A tryptophan, set in one of the helices of a bacterial MaoC-like domain-containing protein, was the bulkiest residue of the site studied here. Around it lay further helices, loops and a stretch of strand, which a 67-residue, four-helix minibinder was designed to cover.

Target: MTGKLTFESVNCGDVLPEIKQHISQEVIWKHAVASLDYNPVHTNPEWCATAQVFGLPVPVMHGNQTMSLMTSVITDWAYSSGARLKRLEVKLIKPVPVGSTCTYGGVVSEKHPVGKGEDFVVVELWAKNQDGEQVAVGSAQVVLPSA

Starting binder: MTRDELREIVHEQRFPVALRQGVAAGVENPFDYAEEQATDEEGIDANVDEVIAELGFDPSALERKAR

Every structure was predicted, and every outcome rests on a computed assessment of the interface rather than a measurement. Each design was made from, and compared with, the best so far, called the parent. All changes were in the binder.

## Design 1: F15W/V17G

In the binder's first helix, Phe15 packed against target Thr75 and Tyr79, and Val17 against Ala34 and Ser35. With F15W/V17G the modelled interface deteriorated, and no reliable binding pose emerged. Glycine may have removed packing and loosened the helix, or tryptophan may have been too large.

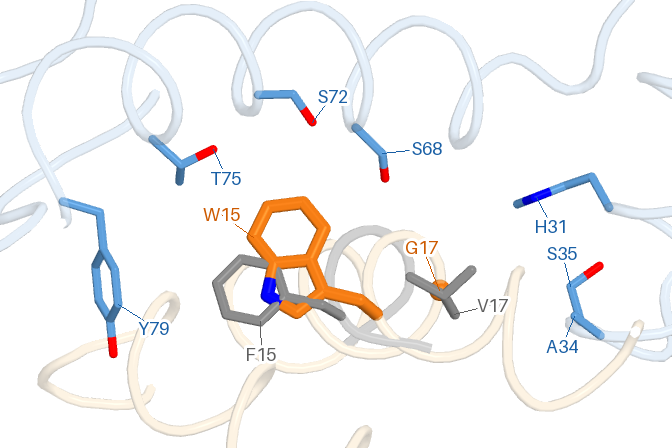
F15W/V17G near target Ala34, Ser35, Thr75 and Tyr79, with old side chains gray, new ones orange and target residues blue. The close-ups each come from a single predicted structure, whose polar contacts are dashed; the text counts only contacts that most of the models share.

## Design 2: E12M/A66T

E12M/A66T replaced binder Glu12, which formed a salt bridge with target Lys30, and Ala66, a tail residue that grazed Pro40 and Asn44. The modelled interface deteriorated, leaving the binder's placement uncertain. Loss of the charge pair was a possible cause, though not separable from the tail change.

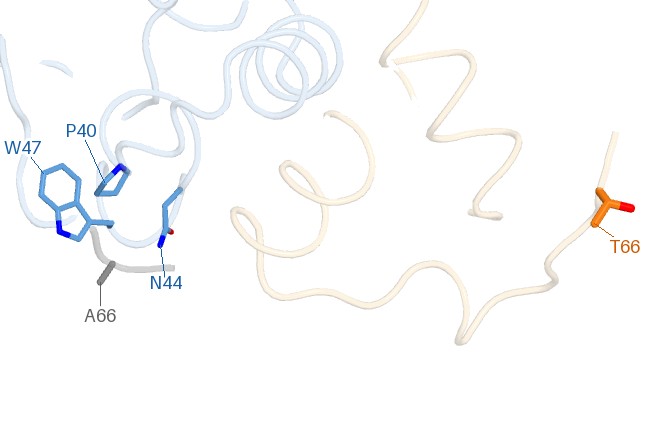
A66T laid onto the parent's pose, beside target Pro40, Asn44 and Trp47.

## Design 3: P30A/S60D

Binder Pro30 began the second helix and rested on target Leu85, while Ser60, in the fourth helix, had no steady partner. P30A/S60D caused the modelled interface to deteriorate. No dependable pose remained, perhaps because alanine lacked the rigidity of proline or because the added charge was unwelcome.

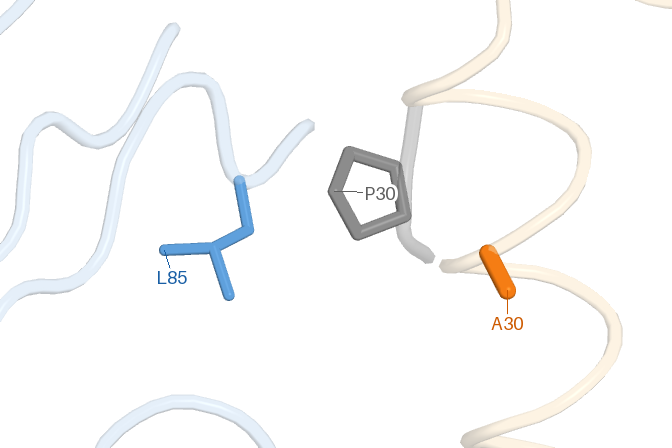
P30A laid onto the parent's pose, beside target Leu85.

## Design 4: E63F

E63F altered binder Glu63, in the fourth helix, which lay against target Trp29 and Pro45 and made a backbone hydrogen bond to Asn44. The modelled interface improved greatly, and this design became the parent. Phe63 kept the packing partners but not the bond. An aromatic ring probably suited these nonpolar surfaces better than a carboxylate, which is costly to shield from water.

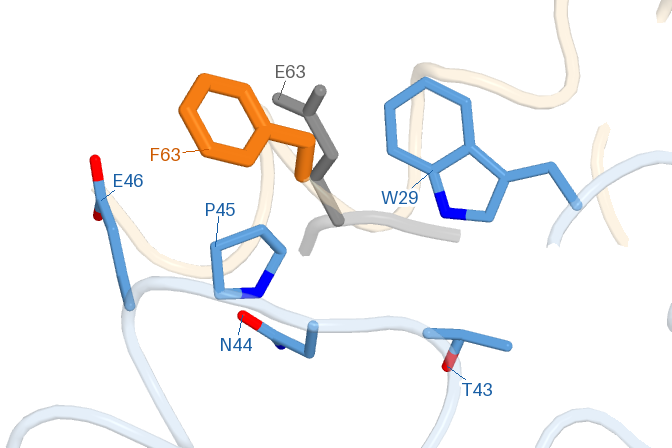
E63F among target Trp29, Asn44 and Pro45.

## Design 5: R20Q/E35A

Arg20, in the binder's first helix, packed on target Asn64 and Met67; Glu35, in the second, only brushed Tyr79. R20Q/E35A brought a large improvement in the modelled interface and was carried forward. Gln20 packed on Met67 and Ser68 and hydrogen-bonded to Thr71 and the Met67 backbone, while Ala35 remained peripheral. A shorter, neutral side chain able to donate and accept hydrogen bonds plausibly fitted better, although neither change was tested alone.

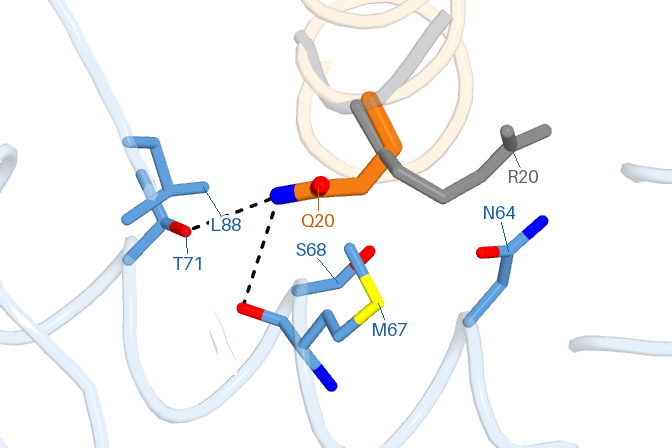
R20Q beside target Asn64, Met67, Ser68 and Thr71.

## Design 6: F15Y/F31L

F15Y/F31L changed binder Phe15, now resting on target Thr75, and Phe31, which reached from the second helix to Ile74, Thr75, Tyr79 and Ala83 through Leu85. The modelled interface was essentially unchanged, so the parent stayed. Tyr15 hydrogen-bonded to Thr75, Leu31 covered less surface, and binder Asn29 bonded to the target backbone at Ala83 and Leu85. Gains and losses may have cancelled.

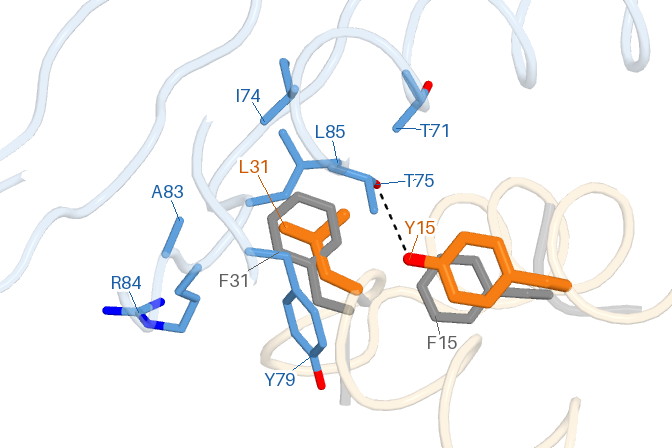
F15Y/F31L near target Thr75, Tyr79, Ala83 and Leu85.

## Design 7: P30K/V51L

Binder Pro30 lay on target Leu85, and Val51, in the third helix, on Val33. After P30K/V51L, the modelled interface deteriorated sharply. Yet Lys30 bonded to the target backbone at Leu85 and Lys86, and Leu51 extended its packing to Leu36 and Tyr38. The loss of the proline, or of binder Gln20's bond to Thr71, may have outweighed these additions.

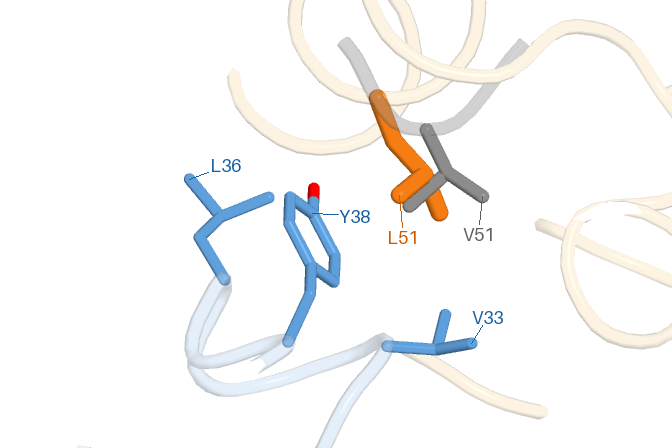
V51L against target Val33, Leu36 and Tyr38.

## Design 8: F15M/F63L

F15M/F63L removed the binder's aromatic rings facing target Thr75 and Trp29, respectively. The modelled interface deteriorated. Met15 scarcely reached Thr75; Leu63 packed on Trp29, Asn44 and Pro45, but binder Met1 and Ile9 lost contact with Trp29. A flat ring probably served better at one or both positions.

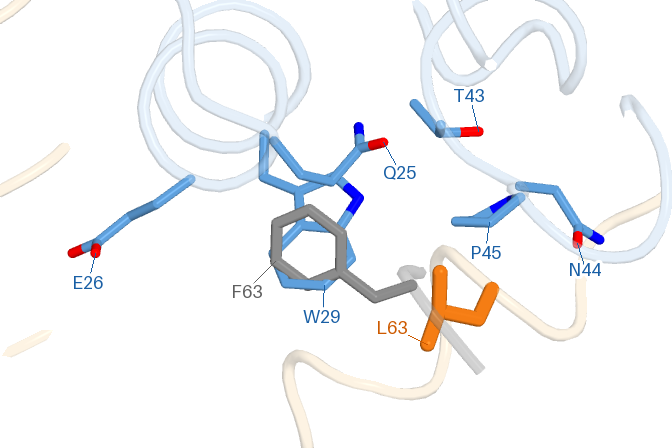
F63L beside target Trp29, Asn44 and Pro45.

## Design 9: L19H/E28M

Leu19, in the binder's first helix, packed on target Thr71, and loop residue Glu28 skimmed Arg84 and Leu85. A large deterioration of the modelled interface followed L19H/E28M. Met28 stayed marginal and His19 still met Thr71, but binder Gln20 lost its bond to that threonine. The polar ring may have disturbed its neighbour.

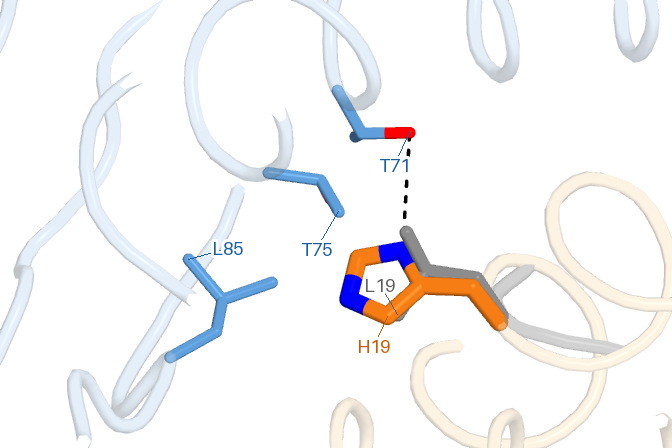
L19H near target Thr71, Thr75 and Leu85.

## Design 10: F31L/S60I

F31L/S60I exchanged binder Phe31, spread between target Ile74 and Leu85, and Ser60, which hardly reached Trp29. The modelled interface improved, making this the new parent. Ile60 packed on Trp29, Leu31 retained Thr75, Tyr79 and Leu85, and binder Asn29 again bonded to the backbone of Ala83 and Leu85. Isoleucine offered the indole a nonpolar partner, and the smaller leucine may have let the binder's loop approach; the credit could not be divided.

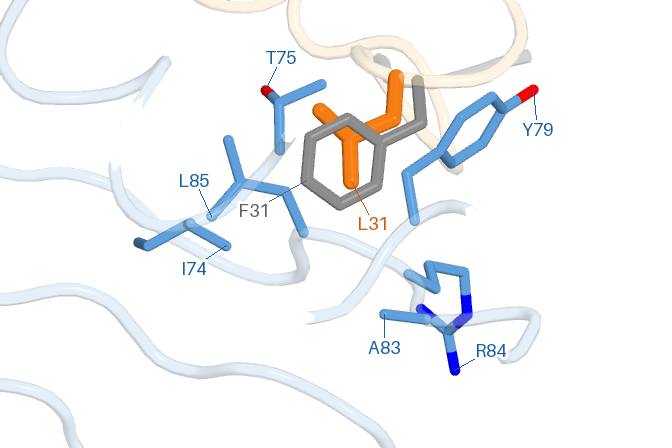
F31L among target Thr75, Tyr79, Ala83 and Leu85.

## Design 11: I60D

Only binder Ile60, lying on target Trp29, was replaced in I60D. The modelled interface deteriorated. Asp60 found no steady partner, and the distant bonds from binder Asn29 to the target backbone disappeared. A short, charged side chain apparently could not replace the hydrophobic packing.

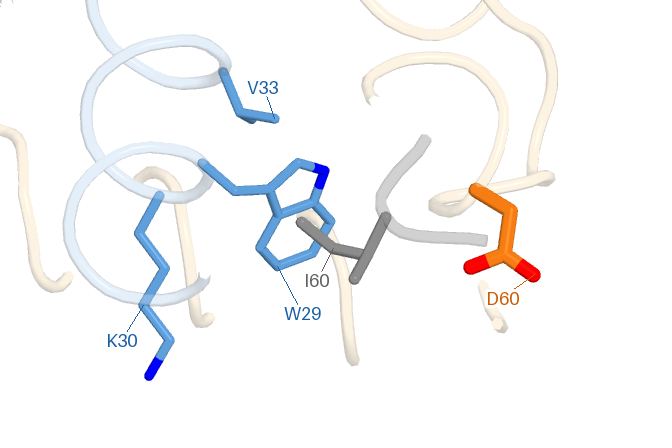
I60D near target Trp29, Lys30 and Val33.

## Design 12: P30L

P30L was a lone change at the binder proline resting on target Leu85. The modelled interface deteriorated severely, and the binder could no longer be placed with confidence. Since leucine is also nonpolar, the proline's compact shape or its restraint on the start of the helix probably mattered more than hydrophobicity.

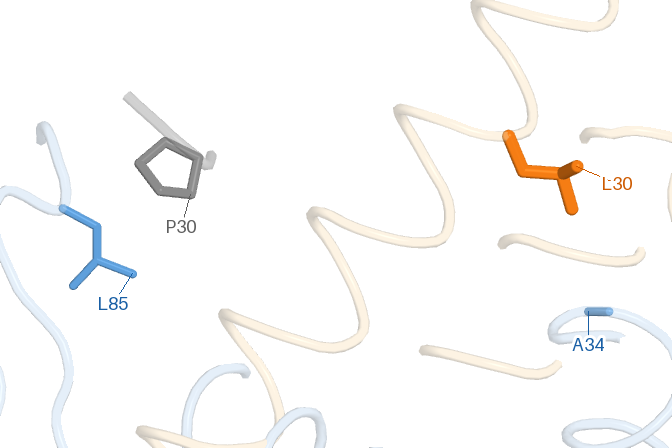
P30L laid onto the parent's pose, with target Ala34 and Leu85.

## Design 13: P30S/E50D

P30S/E50D replaced the same proline on target Leu85 and shortened binder Glu50, which packed on Leu36 from the third helix. Here the modelled interface deteriorated greatly, with no trustworthy pose. This agreed with a need for proline, though aspartate's shorter reach could have contributed.

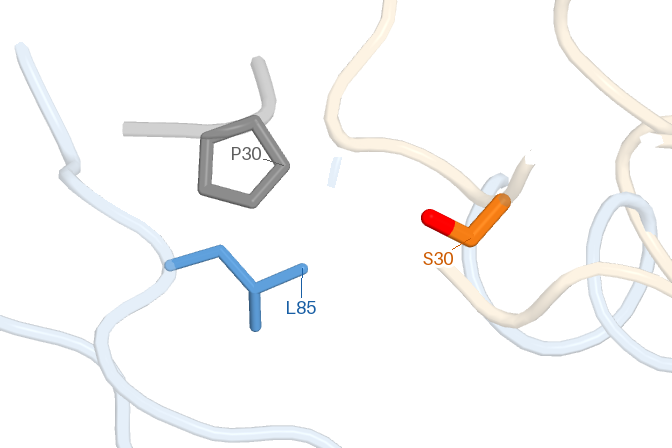
P30S laid onto the parent's pose, beside target Leu85.

## Design 14: E50Y/I60L

Binder Glu50 and Ile60 packed on target Leu36 and Trp29, respectively. E50Y/I60L led the modelled interface to deteriorate. Leu60 still lay on Trp29, whereas Tyr50 made only glancing contact with Leu36. Tyrosine may have fitted poorly, or isoleucine's particular shape may have mattered.

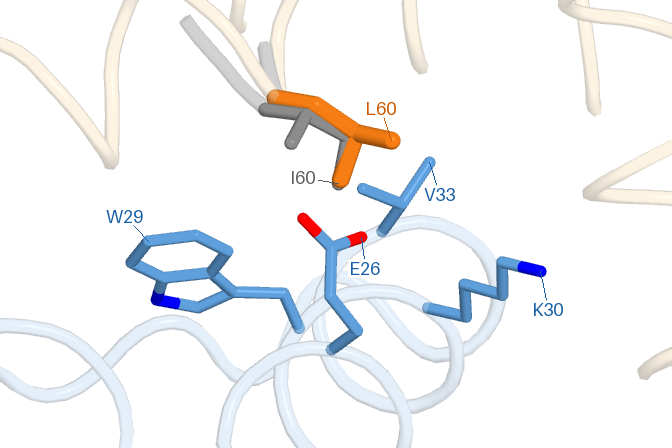
I60L near target Trp29, Lys30 and Val33.

## Design 15: E54R/R67W

Glu54, in the binder's third helix, packed on and hydrogen-bonded to target Tyr38, while the terminal Arg67 formed a salt bridge with Glu46. With E54R/R67W the modelled interface held about level, and the parent was retained. Arg54 preserved a bond to Tyr38, and Trp67 merely grazed Asn44. The salt bridge seemed dispensable, as it might well be on a flexible tail.

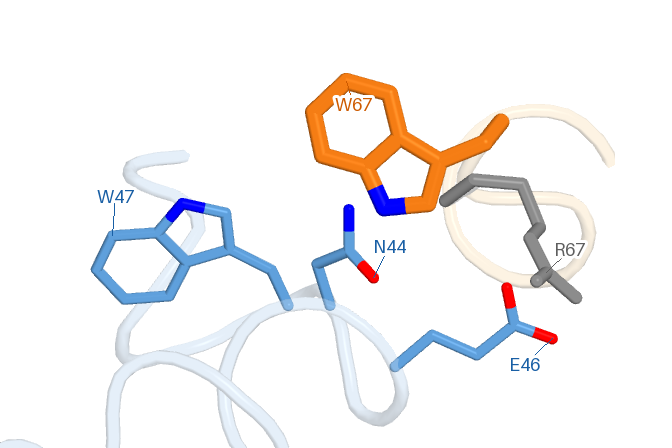
R67W near target Asn44, Glu46 and Trp47.

## Design 16: V23E/L31A

V23E/L31A changed binder Val23, which packed on target Leu88 from the first helix, and Leu31, which lay on Thr75, Tyr79 and Leu85. The modelled interface deteriorated markedly. Glu23 kept the Leu88 contact and bonded to its backbone, but Ala31 reached only Tyr79, and binder Asn29 lost its bonds to the target backbone. Charge beside a leucine and an underfilled hydrophobic patch were both plausible costs.

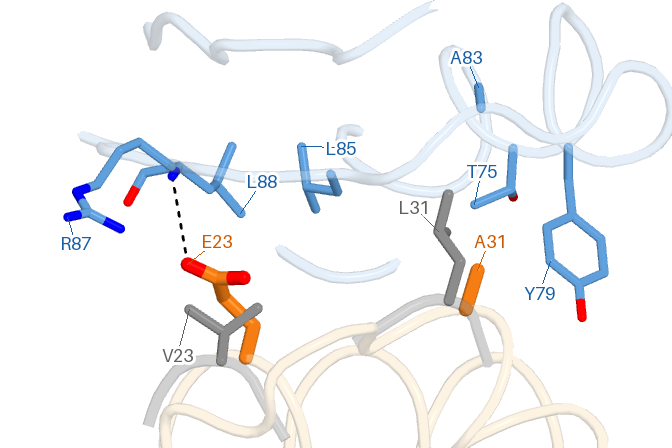
V23E/L31A near target Thr75, Tyr79, Leu85 and Leu88.

## Design 17: L31F/N47A

Binder Leu31 lay on target Thr75, Tyr79 and Leu85, and Asn47, in the third helix, lightly touched Val33, Ala34 and Leu36. On making L31F/N47A, the modelled interface deteriorated. Ala47 had no steady partner; Phe31 regained its broad footprint, but binder Asn29 lost its bond to Ala83. The ring may have crowded the loop, though N47A could share responsibility.

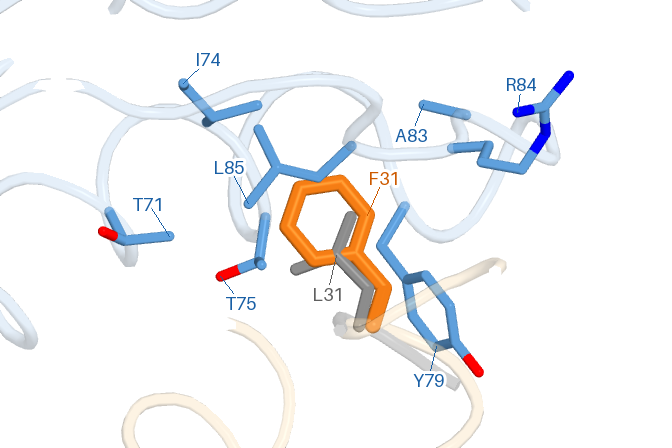
L31F among target Ile74, Thr75, Tyr79, Ala83, Arg84 and Leu85.

## Design 18: I60D/F63G

I60D/F63G replaced binder Ile60, on target Trp29, and Phe63, which in this parent nestled among Trp29, Ala32, Tyr38 and Thr43. The modelled interface deteriorated greatly. Asp60 only brushed Trp29, and Gly63 offered just a backbone bond to Asn44. The decline exceeded that from I60D alone, suggesting a further cost from losing the ring or weakening the helix.

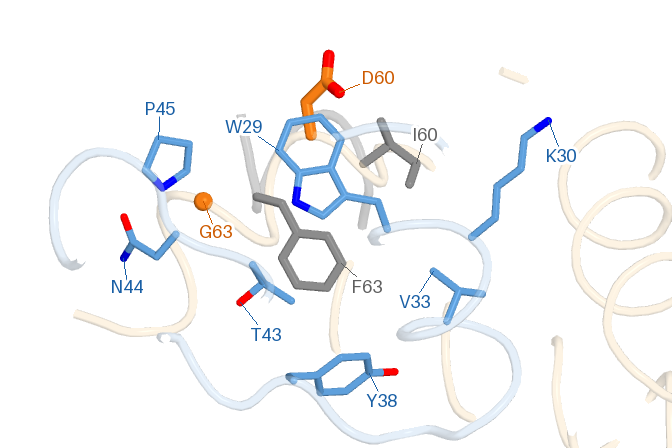
I60D/F63G near target Trp29, Tyr38, Thr43 and Asn44.

## Design 19: L55I/F63V

Binder Leu55 packed on target Tyr38 from the third helix, and Phe63 occupied the pocket beside Trp29. L55I/F63V produced a steep deterioration in the modelled interface. Ile55 kept Tyr38, but Val63 touched only Trp29. Valine was probably too short to span the pocket, and both β-branched replacements may have suited their helices less well.

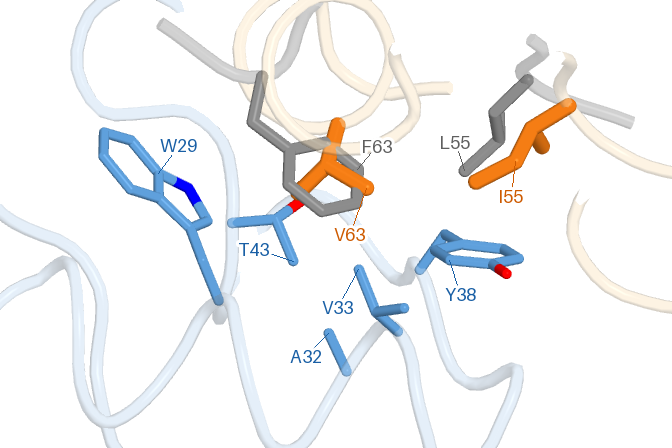
L55I/F63V among target Trp29, Ala32, Tyr38 and Thr43.

## The resulting binder

Design 10 was the best overall, carrying R20Q/F31L/E35A/S60I/E63F. Its modelled interface was confidently predicted and greatly improved over the start.

Final binder: MTRDELREIVHEQRFPVALQQGVAAGVENPLDYAAEQATDEEGIDANVDEVIAELGFDPIALFRKAR

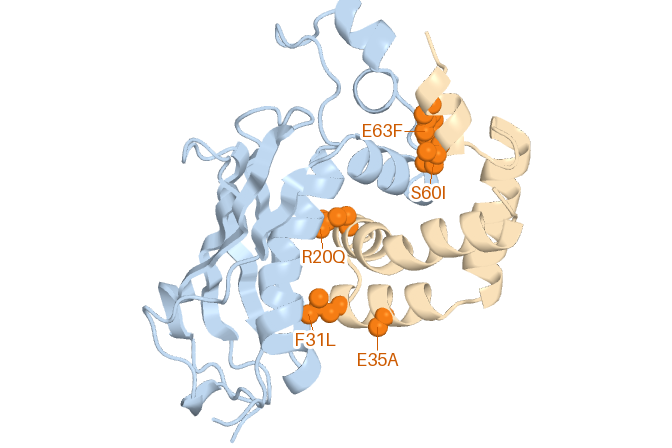
The final complex, with the target pale blue, the binder pale orange and side chains differing from the start as orange spheres.

## What the target asks of a binder

The predictions favored nonpolar cover for target Trp29: phenylalanine at binder position 63, reaching also to Ala32, Tyr38 and Thr43, and isoleucine at 60. Acidic residues at either position were disfavored, as were designs with smaller side chains at 63. Near target Leu85, the models favored proline at binder position 30, where every replacement accompanied a decline. Single changes supported these three positions.

Paired changes suggested, less firmly, glutamine at binder position 20 for hydrogen bonding around target Met67 and Thr71, and leucine at 31, covering Thr75, Tyr79 and Leu85 while leaving binder Asn29 room to meet the target backbone. They also favored keeping an aromatic ring at 15 and aliphatic side chains at 17, 19 and 23, while 54 and 67 appeared tolerant. Extra contacts did not by themselves improve the modelled interface, and the predictions argued against buying them at the expense of the proline or the hydrophobic packing.